# Mutating an antibody against a DUF1488 protein

The target is a DUF1488 domain-containing protein from Bradyrhizobium.

Target sequence: MPRTNEALFLAMFAGDIRIDCRVEIAALRDRAAEDGSSPNDAIETFKRHRSTIERIASEQYDNDATMPVMRTHQLTPR

Starting antibody Fv, with its heavy and light chains each numbered sequentially: VH: EVKLQESGPGLVAPSQSLSITCTVSGFSLTSYVVNWVRQPPGKGLEWLGMITIIDKKAYNSALKSRLSISKDNSKSQVFLKMNSLQTDDTARYYCARESHEGFNTGFGYWGQGTSVTVSS VL: DIELTQSPASLAVSLGQRATISCRASKSVRLKKIIKLFWYQQKPGQPPKLLIYLASNRESGVPDRFWGSGSGTDFTLNIHPVEEEDAATYYCQHTYSIPETFGAGTKLEIK

Computed backbone of the complex, before any changes:
């Protein structure tokens, strides 16, 4: 089935400019597992890794992505 | 079914504070941005601010010193507080949820609003 | 802040004719390929209703007689043919940056 995985839809900001991006729930769950933390609190996992997620989103945006998307291989490489 | 409902004090004296509660159902505050908008009688819409799924807040710069937005995800409630009310703060106050379908950040869901009158 | 200037402030249009409402942004509301401009309809005693998202897409349940166009800074909402239930005030809004401002509104009357 060619559908997008369930994701958090995030309003992020560069100064006052709003950049909307997505973080797959599975990516946050996989990150939490790597951290040794509960996979059930996606918001807490996001907050713990906010700077990394923001950096990856910024890099994708700078590489001409209209909506950055963070998947498992971006949050939990290798 | 998505539903938002505002509850406020109705009548407030000048210089006092306003507290409005937006109670939501049919969606989680951990998944959607909620905005606050007001409309003085017979006038246009004024964006007040928003709270994101990660508790980041943004405010209308003209009102920022007097506004506070917060939420309680477990109670499905979003709160608006505004200090130092004056008569020109008389308006209908709305909470609204963004659509969040693809790039659609339009306000697809609105409460009916609550009327606030600032008068001595 | 980005200002949205709507014109006209009000207009009266006969049934079956075209209504054209303008919204001009003081700077571009386009982020990459996406135009962060929205149109709302508000009838007396009701909250606003989202009609058009991303400048030109109709929200679900909105009739085909409503359509938006424009790019960058100059946008229009068109209603054709105008029907009696279209009497309302129409607002444009952007979500490009903070504050996410609305235009002042355009009141459409039928006649």
């Amino acid at each position: 089935m060619p559908r997008t995985n369930e994701a958090l839809f995030l309003a992020m900001f560069a100064g006052d400019i709003r950049i909307d991006c997505r973080v797959e729930i599975a990516a946050l769950r996989d990150r939490a597992a790597e951290d040794g933390s509960s996979p059930n609190d996606a918001i807490e996992t996001f907050k713990r890794h906010r700077s990394t997620i923001e950096r990856i989103a910024s890099e994708q945006y700078d590489n001409d992505a209209t909506m950055p998307v963070m998947r498992t291989h971006q949050l939990t490489p290798r | 079914e998505v539903k938002l409902q505002e509850s406020g004090p109705g009548l407030v004296a000048p210089s006092q504070s306003l507290s409005i509660t937006c109670t939501v159902s049919g969606f989680s505050l951990t998944s959607y941005v909620v905005n606050w908008v007001r409309q003085p009688p017979g006038k246009g819409l004024e964006w007040l601010g928003m709270i994101t799924i990660i508790d980041k807040k943004a405010y209308n710069s003209a009102l920022k010193s007097r506004l506070s937005i917060s939420k309680d995800n477990s109670k499905s409630q979003v709160f608006l507080k505004m200090n130092s009310l004056q008569t020109d703060d008389t308006a209908r106050y709305y909470c609204a949820r963004e659509s969040h379908e693809g790039f659609n950040t339009g306000f697809g869901y609105w409460g009916q609003g609550t009327s606030v009158t600032v008068s001595s | 802040d980005i200002e949205l200037t709507q014109s006209p402030a009000s207009l009266a249009v006969s049934l079956g004719q075209r209504a054209t409402i303008s919204c001009r942004a003081s700077k571009s509301v386009r982020l990459k390929k996406i135009i962060k401009l929205f149109w709302y309809q508000q009838k007396p005693g009701q909250p606003p209703k989202l009609l058009i998202y991303l400048a030109s897409n109709r929200e679900s349940g909105v009739p085909d007689r409503f359509w938006g166009s424009g790019s960058g800074t100059d946008f229009t909402l068109n209603i054709h043919p105008v029907e009696e239930e279209d009497a309302a005030t129409y607002y444009c809004q952007h979500t490009y940056s903070i504050p996410e401002t609305f235009g002042a509104g355009t009141k459409l009357e039928i006649k």

All structures and binding effects described here come from calculation, not experiment.

## Step 1

Heavy glutamate 98 to proline, light leucine 31 to tryptophan and light isoleucine 98 to leucine are together predicted to be severely damaging. Originally, heavy Glu98 forms a salt bridge with target Arg18, light Leu31 rests on target Ile19 and Tyr61, and light Ile98 meets target Phe13 and Asp16. The mutant cannot be placed reliably on the target, so its contacts offer no explanation. The starting design remains the incumbent, the best so far and the base for the next mutation.

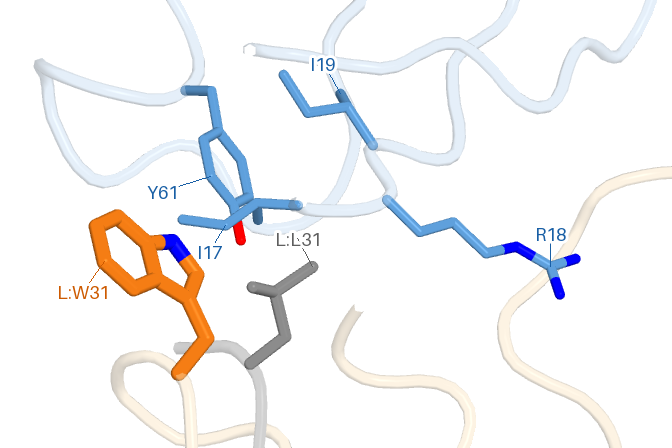
Light leucine 31 to tryptophan near target Ile19 and Tyr61, with the old side chain gray, the new one orange and target residues blue. Only one of the repeated predictions is pictured each time, with dashes for its possible hydrogen bonds; the text follows the consensus of the predictions, so the two can differ.

## Step 2

With heavy glutamate 98 to methionine, the modelled interaction gets weaker. Methionine lies against target Phe9 but cannot replace the salt bridge to target Arg18, and heavy Asp55 also loses its bridge to target Lys47. Hydrophobic contact seems a poor exchange for charge pairing here.

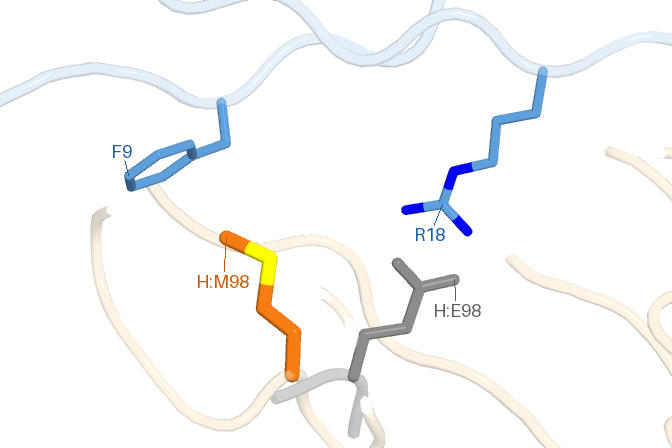
Heavy glutamate 98 to methionine, with target Phe9 and Arg18.

## Step 3

Heavy serine 31 to arginine is predicted to be advantageous. Serine has no lasting contact, whereas the longer arginine reaches target Leu8 and forms a salt bridge with target Glu6. A backbone hydrogen bond also appears from heavy Gly102 to target Arg22. Engaging more of the target may be what helps, though no single contact can be credited. This design becomes the incumbent.

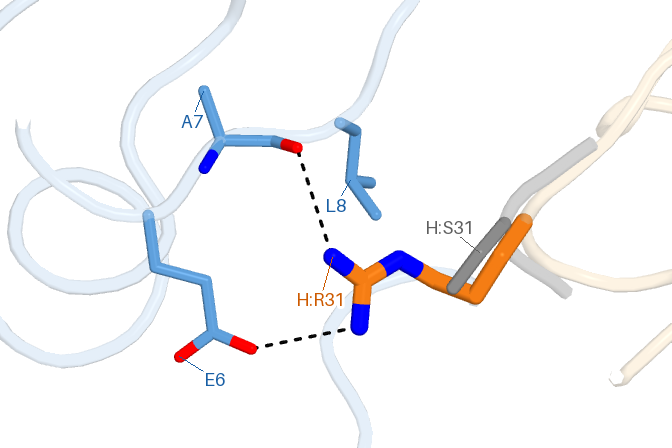
Heavy serine 31 to arginine, beside target Glu6, Ala7 and Leu8.

## Step 4

The calculation disfavors combining heavy arginine 31 to tyrosine, heavy alanine 58 to valine and light leucine 31 to histidine. Tyrosine keeps target Leu8 but gives up the bridge to Glu6, while valine gains a fuller contact with target Phe13. Histidine still meets target Ile19 and Tyr61, although its polar ring may suit them less than leucine does. The individual effects cannot be separated.

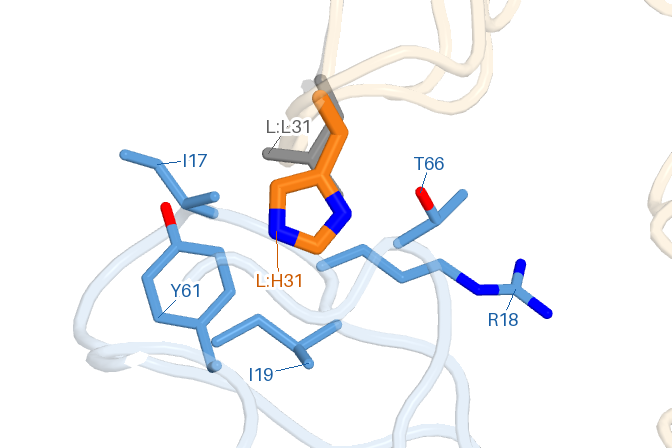
Light leucine 31 to histidine, near target Ile19, Tyr61 and Thr66.

## Step 5

Heavy glutamate 98 to tyrosine scores below the incumbent. The salt bridge to target Arg18 becomes a hydrogen bond, and nearby heavy His100 and Gly102 lose their contacts with target Phe9 and Arg22, respectively. As with methionine, a neutral side chain appears unable to stand in for the carboxylate.

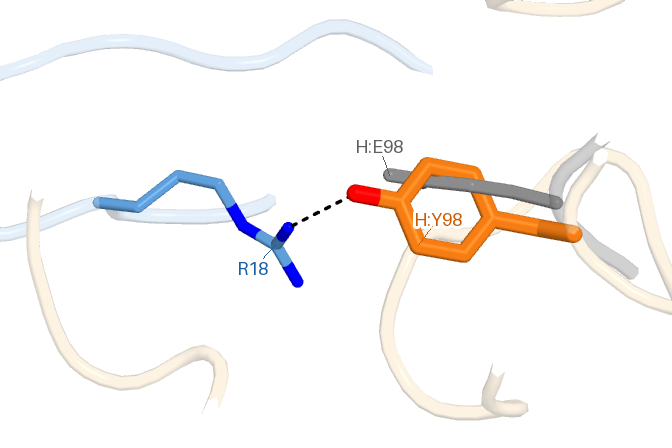
Heavy glutamate 98 to tyrosine, next to target Arg18.

## Step 6

Three heavy mutations, arginine 31 to isoleucine, threonine 52 to isoleucine and alanine 58 to phenylalanine, are jointly predicted to be harmful. Heavy Ile52 and Phe58 settle against target Ala11 and Phe13, which their predecessors only graze. Heavy Ile31, however, lets go of target Glu6 and Leu8, and the hydrogen bond from heavy Gly102 disappears. The added packing apparently fails to compensate.

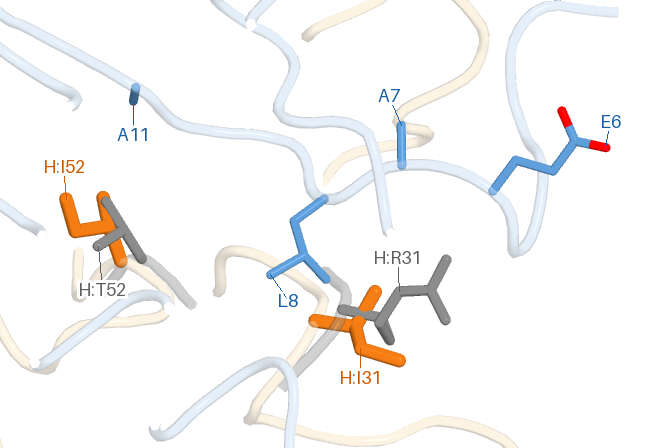
Heavy arginine 31 and threonine 52, each changed to isoleucine, with target Glu6, Leu8 and Ala11.

## Step 7

The heavy chain takes valine 33 to phenylalanine, methionine 50 to isoleucine and isoleucine 54 to valine, and the modelled interaction gets stronger. Where heavy Val33 only brushes target Arg18, the aromatic ring spreads across the target's strand residues Phe9, Leu10, Ala11 and Arg18. Heavy Val54 keeps target Phe46 and adds Leu10, Ile43 and a backbone hydrogen bond to Arg50. Heavy Ile50 gives up methionine's contact with target Phe13.

Better coverage of the strands is a plausible reason for the gain, but no mutation is tested alone. All three join heavy Arg31 in the new incumbent.

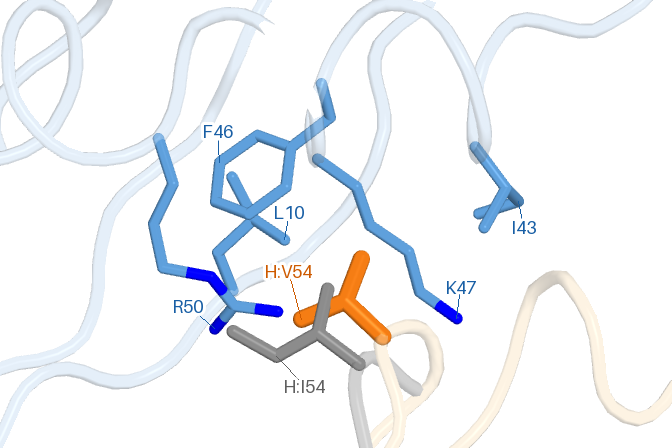
Heavy isoleucine 54 to valine, among target Leu10, Ile43, Phe46 and Arg50.

## Step 8

Heavy isoleucine 53 to phenylalanine, valine 54 to glutamine and phenylalanine 103 to glutamate are disfavored by the calculation. Heavy Phe53 trades target Leu8 for Phe46, and the glutamine leaves valine's hydrophobic partners to lie against target Arg50. The glutamate gains a salt bridge to target Arg22 but loses Thr66. The bridge from heavy Asp55 to target Lys47 also breaks, so several losses may outweigh the new pairing.

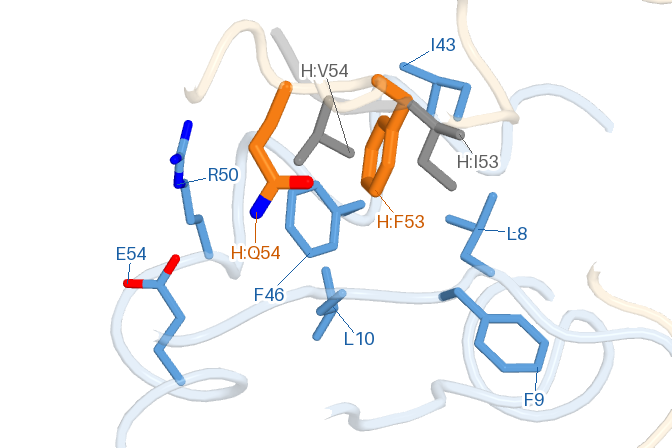
Heavy isoleucine 53 to phenylalanine and valine 54 to glutamine, with target Leu10, Ile43, Phe46 and Arg50.

## Step 9

On its own, heavy threonine 105 to glutamate is predicted to be damaging. Threonine sits against target Phe9 and Arg18. Glutamate forms a salt bridge with that arginine but brings its negative charge close to target Asp20, which loses its bridge to light Lys36. The neighboring acid probably makes this a poor place for another.

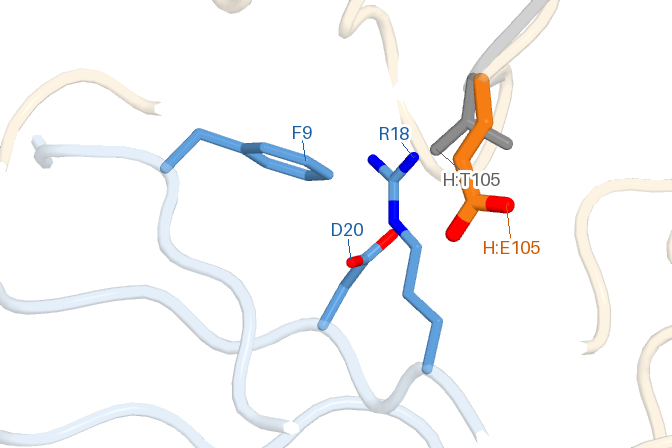
Heavy threonine 105 to glutamate, beside target Phe9, Arg18 and Asp20.

## Step 10

A design with heavy histidine 100 to tyrosine, heavy glycine 102 to leucine and light tyrosine 96 to leucine scores below the incumbent. Heavy Tyr100 still meets target Phe9, and light Leu96 preserves the contacts with target Ile17 and Arg18. Heavy Leu102 lacks glycine's backbone hydrogen bond to target Arg22, perhaps because the loop needs glycine's flexibility, though the other mutations may contribute.

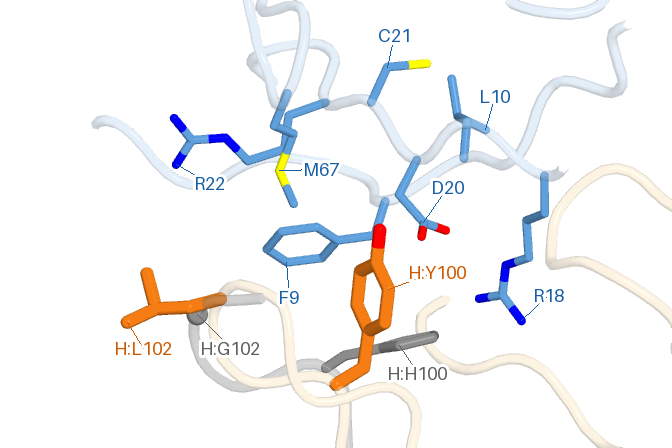
Heavy histidine 100 to tyrosine and glycine 102 to leucine, with target Phe9, Arg22 and Met67.

## Step 11

After heavy histidine 100 to aspartate, light lysine 33 to asparagine and light isoleucine 98 to asparagine, the modelled interaction gets much weaker. Yet heavy Asp100 stays on target Phe9, light Asn98 retains target Phe13 and the backbone bond with Asp16, and light Asn33 gains a hydrogen bond to target Thr66. These contacts do not explain the drop, although small polar groups may be poor partners for the aromatic rings.

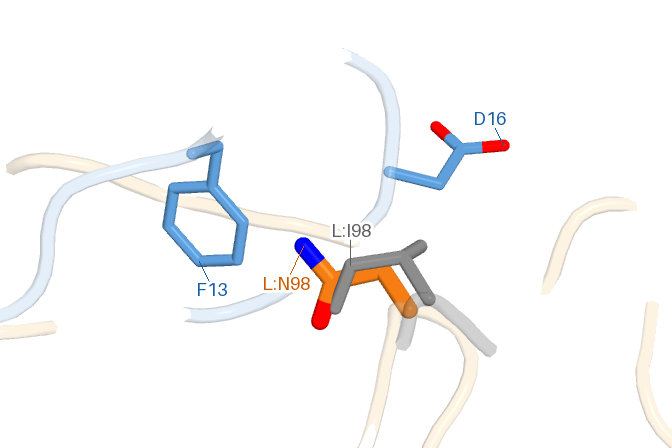
Light isoleucine 98 to asparagine, next to target Phe13 and Asp16.

## Step 12

Heavy valine 54 to phenylalanine, light tyrosine 96 to threonine and light serine 97 to asparagine are predicted to be harmful as a set. The phenylalanine reaches target Leu8 but loses Leu10 and the hydrogen bond to Arg50, while heavy Asp55 parts from target Lys47. Light Thr96 drops target Ile17, which light Asn97 picks up. The bulky ring may unsettle its loop, but its effect is not isolated.

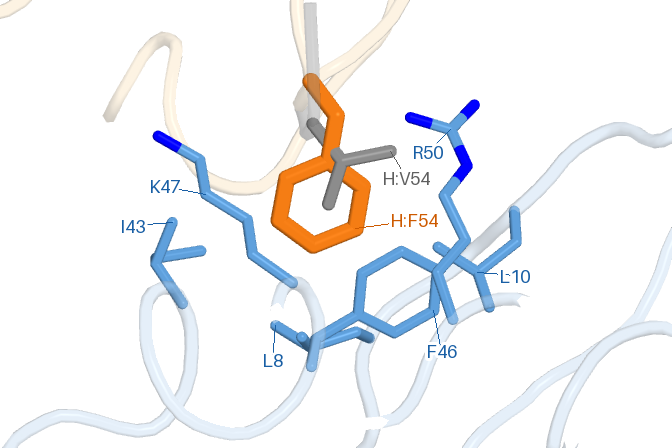
Heavy valine 54 to phenylalanine, among target Leu8, Leu10, Ile43 and Phe46.

## Step 13

The calculation strongly disfavors heavy aspartate 55 to tyrosine with heavy threonine 105 to glutamate and light lysine 32 to phenylalanine. Heavy Tyr55 forfeits the salt bridge to target Lys47, and heavy Glu105 again approaches the like charge of target Asp20. Light Phe32 rests on target Ala65, without lysine's bridge to Asp64 or hydrogen bond to the Tyr61 backbone. Each mutation plausibly worsens the charge match.

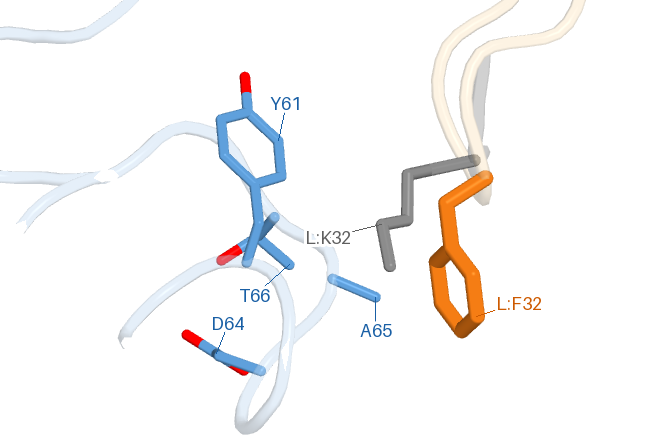
Light lysine 32 to phenylalanine, with target Tyr61, Asp64, Ala65 and Thr66.

## Step 14

Heavy threonine 30 to methionine, heavy phenylalanine 33 to isoleucine and light tyrosine 96 to isoleucine weaken the modelled interaction. Methionine keeps target Ile43, but heavy Ile33 only skims the strands that the ring covers. Light Ile96 holds its backbone bond with target Arg18 while losing Ile17. Thinner packing after removal of the aromatic rings is a likely cause.

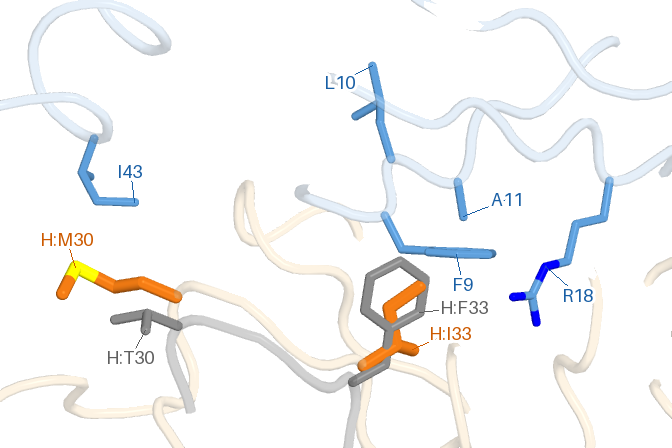
Heavy phenylalanine 33 to isoleucine and threonine 30 to methionine, with target Phe9, Ala11, Arg18 and Ile43.

## Step 15

Light lysine 32 to phenylalanine, now alone, scores far below the incumbent. The ring lies against target Tyr61, Asp64 and Ala65, but cannot supply the salt bridge to Asp64 or the hydrogen bond to the Tyr61 backbone. Heavy Phe103 also slips off target Thr66. This part of the target seems to need lysine's charged tip as well as packing.

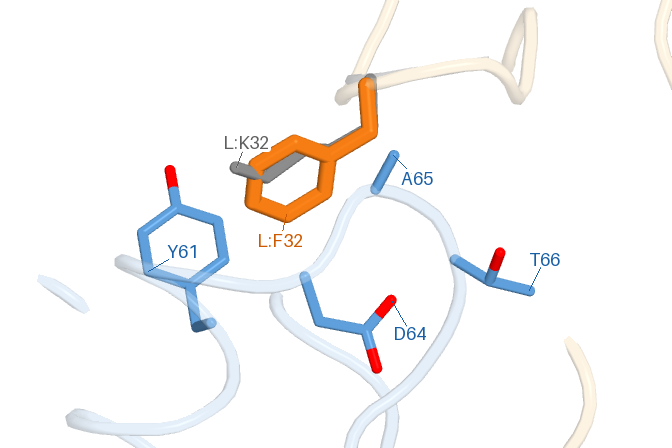
Light lysine 32 to phenylalanine, near target Tyr61, Asp64 and Ala65.

## Step 16

Heavy arginine 31 to glutamate, isoleucine 50 to methionine and phenylalanine 103 to aspartate are predicted to be tolerated, scoring about level with the incumbent, which stays. Heavy Glu31 loses target Glu6 and Leu8, heavy Met50 makes only glancing contact, and heavy Asp103 keeps target Met67 but not Thr66. A new contact between heavy Tyr32 and target Thr4 may offset some of this.

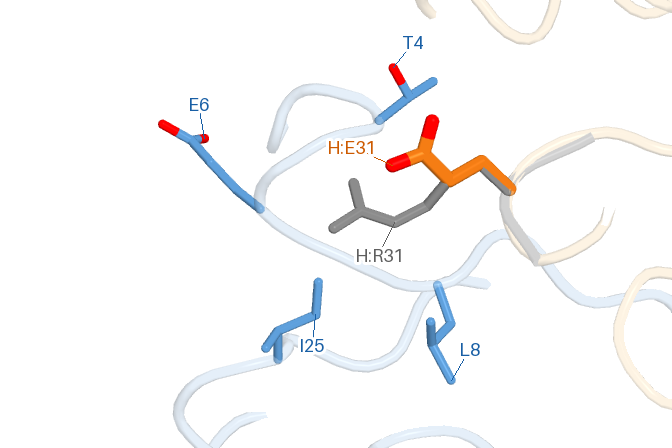
Heavy arginine 31 to glutamate, with target Thr4, Glu6 and Leu8.

## Step 17

Heavy valine 54 to glutamate leaves the modelled interaction essentially unchanged and is not kept. Of valine's partners, only target Phe46 remains. Heavy Lys56, though close to the like charge of target Arg50, gains a salt bridge to the target's own Glu54 and a hydrogen bond to its Ala11 backbone. These may make up for the lost packing.

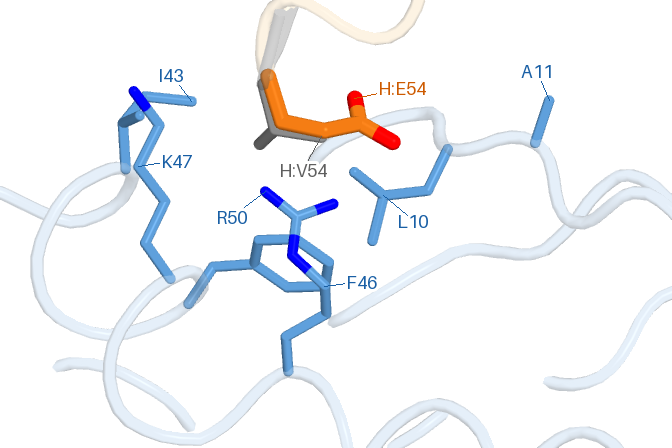
Heavy valine 54 to glutamate, among target Leu10, Ile43, Phe46 and Arg50.

## Step 18

By itself, heavy arginine 31 to glutamate is predicted to be harmless but no improvement, so the incumbent stands. The contacts with target Glu6 and Leu8 vanish, while heavy Tyr32 meets target Thr4 and heavy Lys56 pairs with target Glu54. Since reversing the charge changes so little, the Glu6 salt bridge appears dispensable.

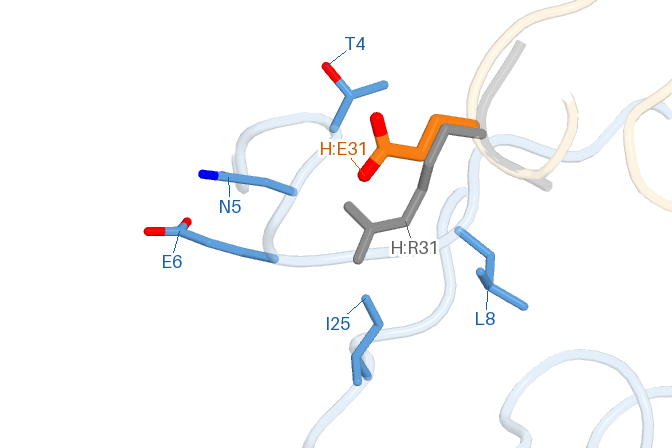
Heavy arginine 31 to glutamate, near target Thr4, Asn5, Glu6 and Leu8.

## What this target wants

The best design comes from step 7 and scores far above the start. It carries heavy serine 31 to arginine, valine 33 to phenylalanine, methionine 50 to isoleucine and isoleucine 54 to valine.

Final sequence: VH: EVKLQESGPGLVAPSQSLSITCTVSGFSLTRYFVNWVRQPPGKGLEWLGIITIVDKKAYNSALKSRLSISKDNSKSQVFLKMNSLQTDDTARYYCARESHEGFNTGFGYWGQGTSVTVSS VL: DIELTQSPASLAVSLGQRATISCRASKSVRLKKIIKLFWYQQKPGQPPKLLIYLASNRESGVPDRFWGSGSGTDFTLNIHPVEEEDAATYYCQHTYSIPETFGAGTKLEIK

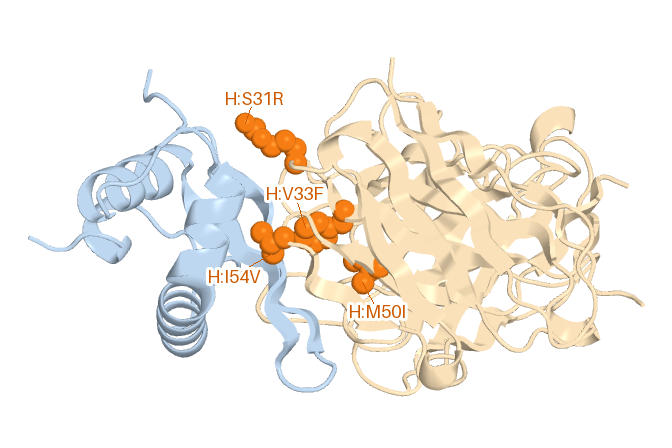
The final complex, with the target pale blue, the antibody pale orange and side chains that differ from the start as orange spheres.

The predictions most clearly favor lysine at light 32, facing target Asp64 and Tyr61, and glutamate at heavy 98, facing target Arg18. Heavy Asp55, light Lys36 and light Glu100 add salt bridges to target Lys47, Asp20 and Arg18, respectively, though none is tested alone.

Around these charges, the calculation favors hydrophobic coverage: an aromatic ring at heavy 33 over the target's strands, and aliphatic side chains at heavy 53, light 31 and light 98. Light Tyr96 and Ile98 pair with the target's backbone, and heavy Gly102 bonds to target Arg22. These preferences are less certain because they come from combined mutations. There is latitude at heavy 31, where arginine beats serine but glutamate does about as well, and at heavy 54, which accepts valine or glutamate.

The predictions argue against trading the key salt bridges for hydrophobic bulk, and against an acid at heavy 105, where neutral threonine is the favored neighbor for target Asp20.